Student: The target is a HEAT repeat domain-containing protein from Cytophagales.

Target sequence: MHTLKDTHHIQNGVKNFPMSKVAELKKQFESNDWKIRLKASDELAAIGTVESLSFLRDQLESEDNWIRNAAVLGLMETRKQQFFKAIVDRISELGFHEEIGTMVYALKNFDCSNELLFICKLYLNGNAEVQMSTSTILAEQKFRVTEDELLSTLQLLNEHELKTEDFKIKYELIKK

Starting binder: MTRKEFFERMRDTREAMIENGVDKEFIDEFEKQYFRIDGGPGDMSEEEYERKMDELLDEFERRFEEWLRR

Tutor: All structures and binding changes here are computational predictions, not measurements.

Student: Predict how D38R+G40S+D43Y affects complex formation. Binder D38 sits near the target's like-charged E129, G40 grazes target W34 and W66, and D43 grazes target N32 and D33.

Tutor: It is predicted to be about unchanged, so the start remains the working design. R38 forms salt bridges with target E99 and E129, while S40 meets target W34 and Y43 meets target D33. Replacing repulsion with attraction looks helpful, but another edit may offset it.

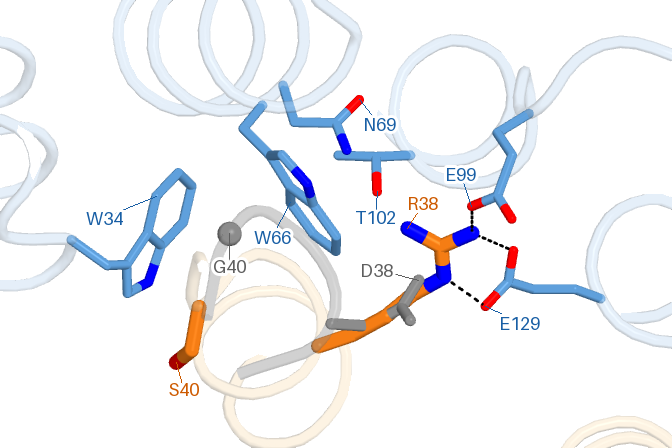
D38R and G40S near target W34, E99 and E129, with old side chains gray, new ones orange and target residues blue. Here and below, any dashes link polar atoms that lie close in one sampled model; the text counts only contacts that most of the models share.

Student: Would R3Y+F35E make binding worse or better? Binder R3 skims target E99 and E129, while F35, in helix 2, rests against target T102, Y105, E129 and M132.

Tutor: Far worse, by prediction, with no reliable binding pose. Putting a carboxylate on a largely nonpolar patch beside target E129 is a likely cause, though R3Y may contribute.

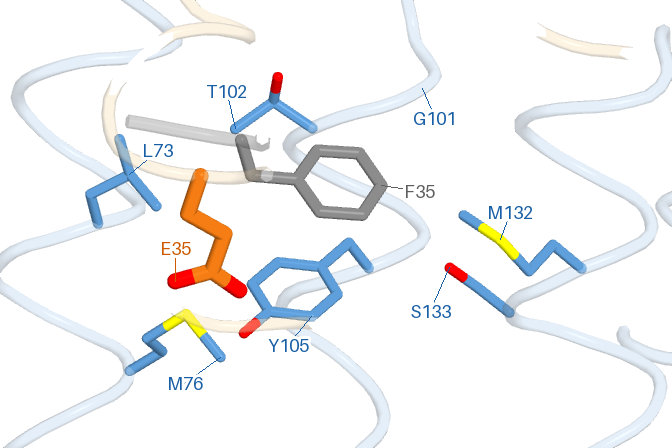
F35E laid onto the earlier design's pose, near target T102, Y105 and M132.

Student: Evaluate the effect of E31Q+G39F on affinity. Binder E31 pairs with target K108 and touches target M132; G39 lies lightly against target W34, W66, N69 and T102.

Tutor: Predicted affinity decreases. Q31 gives up the salt bridge, F39 makes only glancing contact, and binder F35 loses target M132. The new ring may fit poorly where glycine sat, but the edits aren't separated.

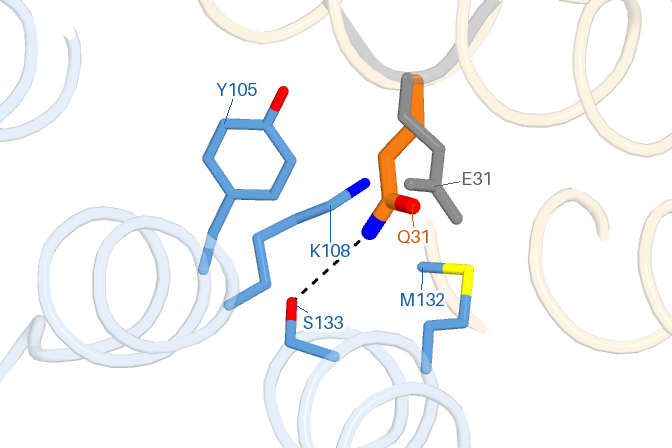
E31Q near target Y105, K108 and M132.

Student: If we make R11F+E31Y+K32M, do we lose affinity? Binder R11 touches target A128 and hydrogen-bonds to target Q131, E31 pairs with target K108, and K32 brushes target Y105.

Tutor: Yes, predicted affinity falls sharply, and no dependable complex emerges. Trading these charged side chains for bulky or greasy ones may remove polar contacts without supplying a good fit.

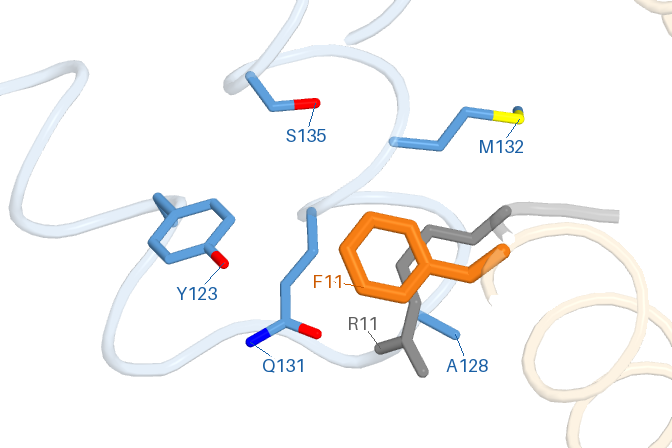
R11F near target A128, Q131 and M132.

Student: Is binding enhanced by R3K+F7L+F35T? Binder R3 skims target E99 and E129, F7 lies against target A128 and E129, and F35 covers the patch around target Y105.

Tutor: No, predicted binding is essentially unaltered. K3 pairs with target E99, L7 keeps target E129, and T35 keeps target Y105. So binder position 35 can do without a ring in this combination, perhaps because the new salt bridge compensates.

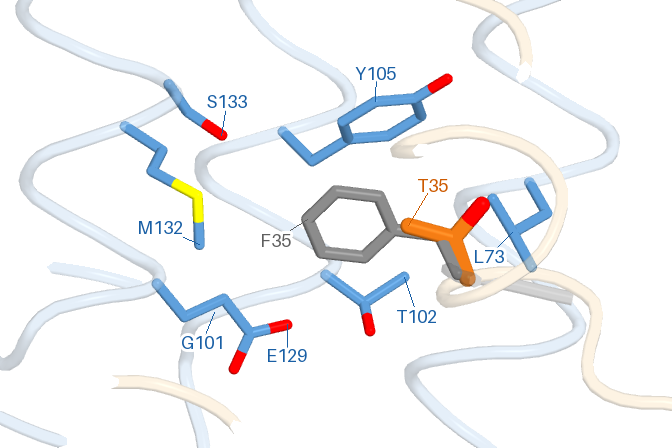
F35T near target T102, Y105 and M132.

Student: What does R36Y+D38R do to complex formation? Binder R36 pairs with target D42, touches target L38 and L73, and makes a backbone hydrogen bond to target W34. Binder D38 still faces target E129.

Tutor: Complex formation is predicted to be favoured, and this becomes the working design. Y36 lies against target W34 and L38. R38 bridges target E99 and E129 and makes a backbone hydrogen bond to target N69. Matching that acidic pair plausibly helps, although neither edit is tested alone.

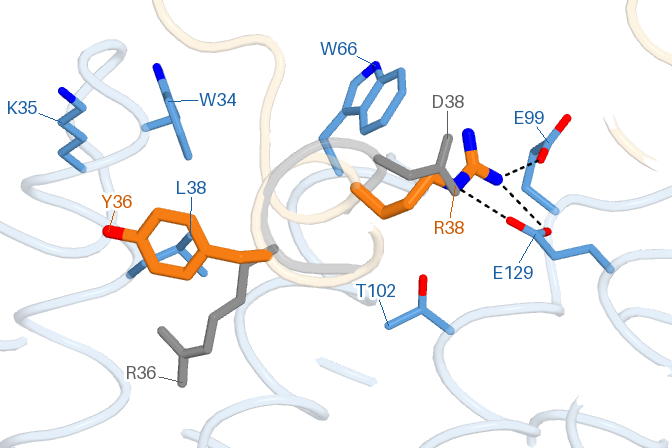
R36Y and D38R near target W34, L38, E99 and E129.

Student: Would F7W+E15N+G40M help or hurt binding? Binder F7 now contacts target N127, A128 and E129, E15 just reaches target S135, and G40 grazes target W34 and W66.

Tutor: Neither, in the prediction, so the working design stays. W7 hydrogen-bonds to target E129, M40 meets target W34, and N15 has no lasting contact. Binder R38 loses its bond to target N69, so gains and losses may cancel.

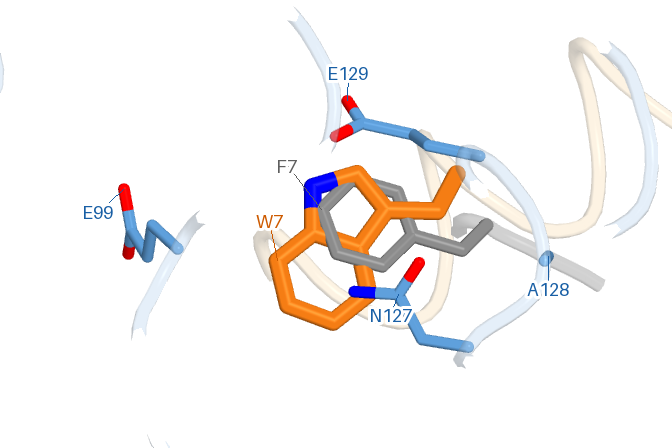
F7W near target N127, A128 and E129.

Student: How does E15T alone affect affinity? Binder E15, in helix 1, has only that faint contact with target S135.

Tutor: Predicted affinity drops greatly. T15 makes no stable contact, binder R11 loses target M132, and binder D43 loses a backbone bond to target N32. The contacts hardly explain so large a drop. Threonine's branching may suit the helix poorly, whereas asparagine was tolerated alongside other edits.

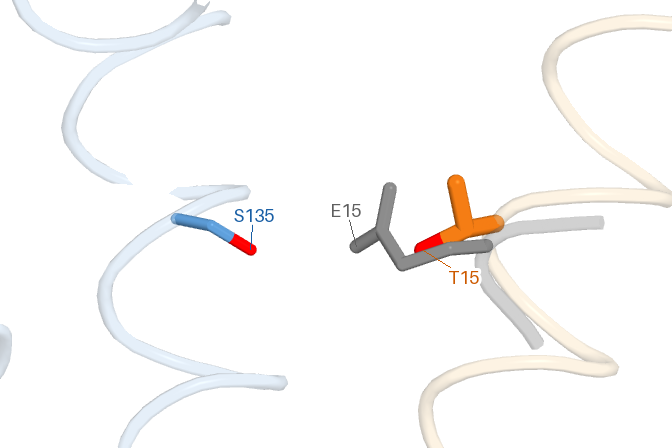
E15T near target S135.

Student: Do we lose affinity with R3K+M10L+G40I? Binder R3 now pairs with target E99, M10 leans on target M132, and G40 grazes target W34 and W66.

Tutor: Yes, predicted affinity falls steeply. K3 and L10 keep the same partners, I40 scarcely reaches target W34, and binder R38 loses its bond to target N69. Branched isoleucine might fit worse than serine or methionine did, but the contacts leave the cause unclear.

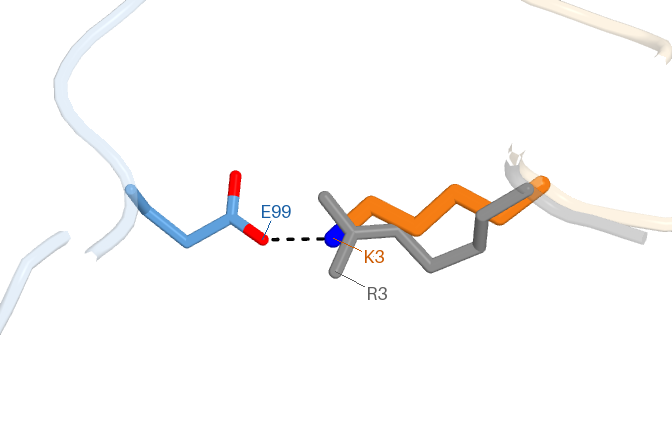
R3K near target E99.

Student: Does E8Q+R14P+F35L enhance binding? Binder E8 brushes target A128. R14 hydrogen-bonds to target T136 and the backbone of M132, despite target K108 nearby. F35 contacts target T102, Y105 and E129.

Tutor: No, predicted binding is greatly diminished, and the binder finds no trustworthy placement. Proline probably disrupts helix 1 while removing arginine's hydrogen bonds, though the other edits may share the blame.

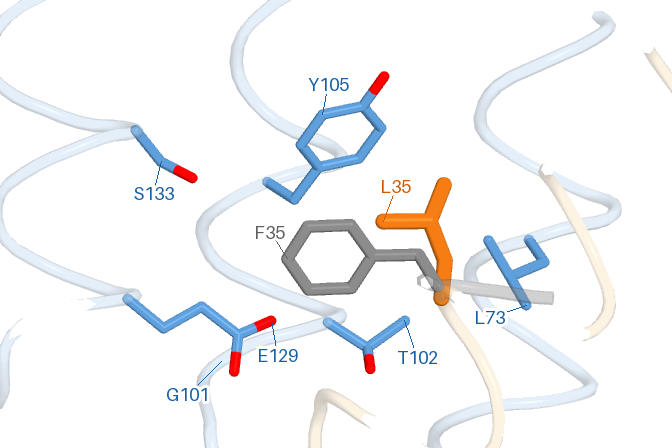
F35L near target T102, Y105 and E129.

Student: Predict complex formation with G39F+P41A+Y49L. Binder G39 lies close to target W34, L38, W66, N69 and A70, while P41 and Y49 both touch target W66.

Tutor: It is predicted to be strongly disfavoured. F39 contacts all those neighbours, but A41 and L49 largely let go of target W66, and binder R38 loses its bond to target N69. The ring may wedge the helix out of position: extra contact need not mean better fit.

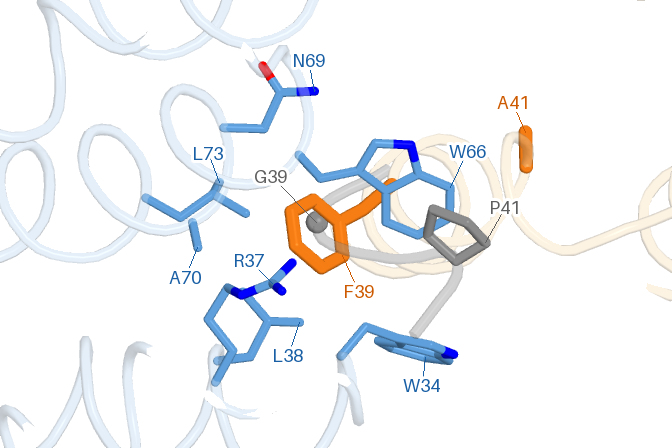
G39F and P41A near target W34, W66 and N69.

Student: Would Y36R+G40S make this binder worse or better? Binder Y36 lies against target W34 and L38, and G40 grazes target W34 and W66.

Tutor: Better, as modelled, giving a new working design. R36 regains its salt bridge to target D42, S40 hydrogen-bonds to the backbone of target W66 and touches A70, and binder G39 gains a backbone bond to target N69. A small polar residue seems to suit position 40. This design differs from the first trial's only in lacking D43Y, suggesting that tyrosine masked a benefit there.

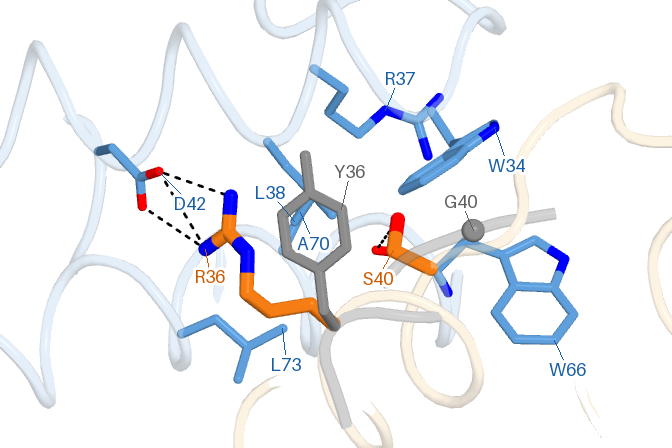
Y36R and G40S near target L38, D42, W66 and A70.

Student: Evaluate F6A for affinity. Binder F6, in helix 1, has no persistent contact with the target.

Tutor: Predicted affinity increases, and we carry F6A forward. A6 makes no contact either, but binder F7 gains target A128 and M132, and binder M10 regains target M132, while binder R11 and R14 give up some contacts. The effect is presumably indirect, with the smaller side chain letting helix 1 settle differently.

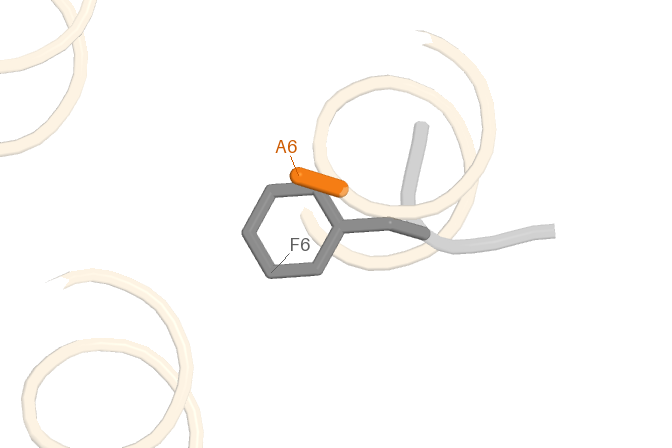
F6A, with the old binder laid onto the new pose and no target residue close enough to draw.

Student: If we make E31V, do we lose affinity? Binder E31 forms a salt bridge with target K108.

Tutor: No, predicted affinity is about the same, and the working design keeps E31. V31 rests against target Y105 instead. The salt bridge appears replaceable by nonpolar contact, which hints that G39F was the costlier partner of E31Q earlier.

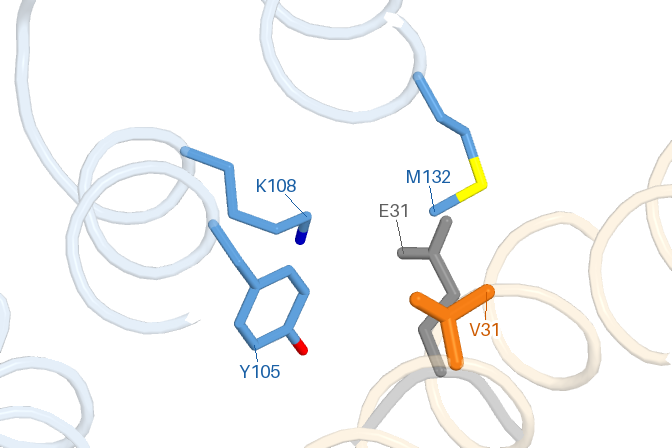
E31V near target Y105, K108 and M132.

Student: Is binding enhanced by P41A+D43T+Y49F? Binder P41 touches target W66. D43, in a loop, makes a backbone bond to target N32 but sits near the like-charged target D33. Y49 now has no consistent contact.

Tutor: Yes, predicted binding is enhanced, and this is now the working design. A41 and T43 both contact target W66, while F49 stays clear. Binder R3 gains target W66 and E99, although S40 loses its bond to target W66. Relieving repulsion and gathering around that tryptophan may explain the gain, but no single edit can claim it.

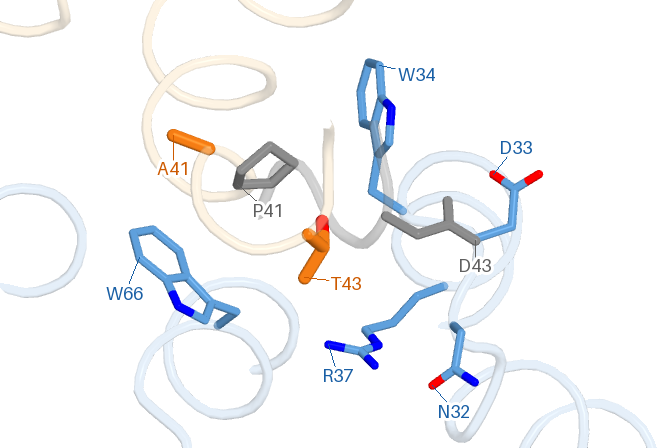
D43T and P41A near target N32, D33 and W66.

Student: What happens to complex formation with R38S+D54E+R70Q? Binder R38 bridges target E99 and E129; D54 and R70 make no regular contact.

Tutor: It is predicted to be roughly unaffected, so R38 stays. S38 hydrogen-bonds to target E129, and E54 and Q70 remain out of contact. Avoiding a negative charge at position 38 may matter more than supplying a positive one.

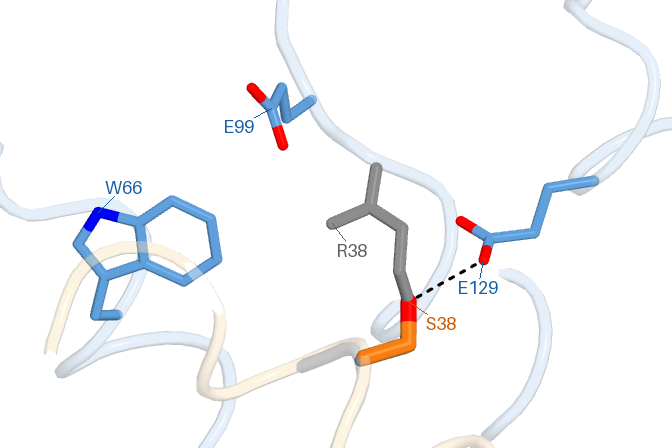
R38S near target W66, E99 and E129.

Student: Would R3T+G39K make binding worse or better? Binder R3 touches target W66 and pairs with E99; G39 makes a backbone hydrogen bond to target N69.

Tutor: Much worse, the prediction says. K39 keeps that bond and reaches target E99 and E129, but T3 loses contact, binder R38 loses target E99, and binder F35 loses target T102. Lysine may merely displace useful neighbours, though losing R3 could also be costly.

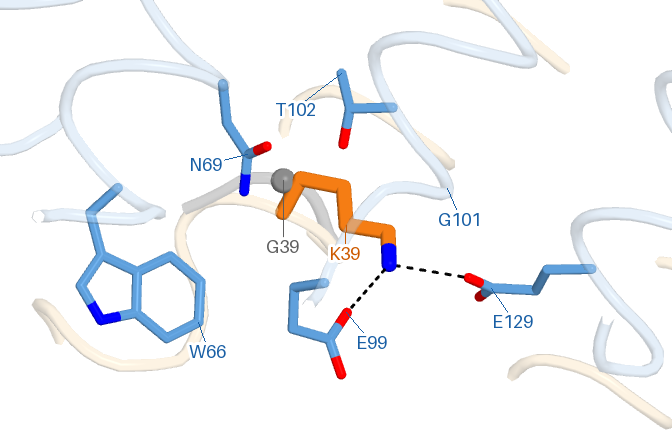
G39K near target N69, E99, T102 and E129.

Student: Evaluate the effect of F35G+I37V on affinity. Binder F35 lies against target T102, Y105, E129 and M132, and I37 brushes target W34.

Tutor: Predicted affinity decreases greatly, with no credible bound arrangement. Glycine probably leaves that patch uncovered and loosens helix 2, whereas threonine still reached target Y105. I37V isn't tested separately.

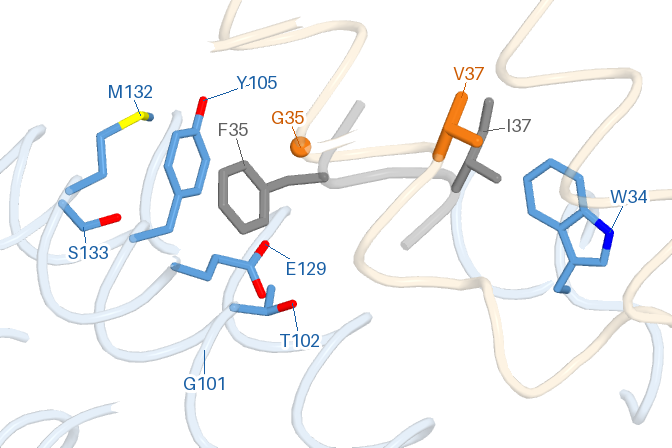
F35G and I37V near target W34, T102, Y105 and M132.

Student: Which design is best overall?

Tutor: The working design, carrying F6A+D38R+G40S+P41A+D43T+Y49F. It is predicted to bind far better than the start, with a confidently modelled interface.

Final binder: MTRKEAFERMRDTREAMIENGVDKEFIDEFEKQYFRIRGSAGTMSEEEFERKMDELLDEFERRFEEWLRR

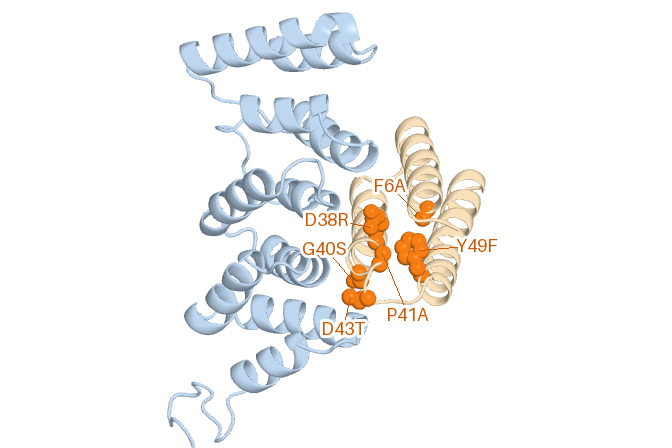
The final complex, with the target pale blue, the binder pale orange and side chains that differ from the start as orange spheres.

Student: What does this target want from a binder?

Tutor: The predictions favor nonpolar cover for the target's Y105 and M132 region, supplied by binder F35, F7 and M10, with R14 hydrogen-bonding to target T136. They favor positive side chains facing the target's acids: binder R3 and R38 at E99 and E129, R36 at D42, K32 at E77 and K24 at E140. Serine appears adequate at binder position 38, and valine can replace the salt bridge at 31.

Around target W34, W66 and N69, they favor small residues: binder G39, S40, A41 and T43. Alanine is also preferred at binder position 6, away from the interface.

They argue against threonine at binder position 15. Less certainly, because those edits came in groups, they also disfavor acids at 35, 38 or 43, glycine at 35, large side chains at 39, tyrosine at 43 and proline at 14.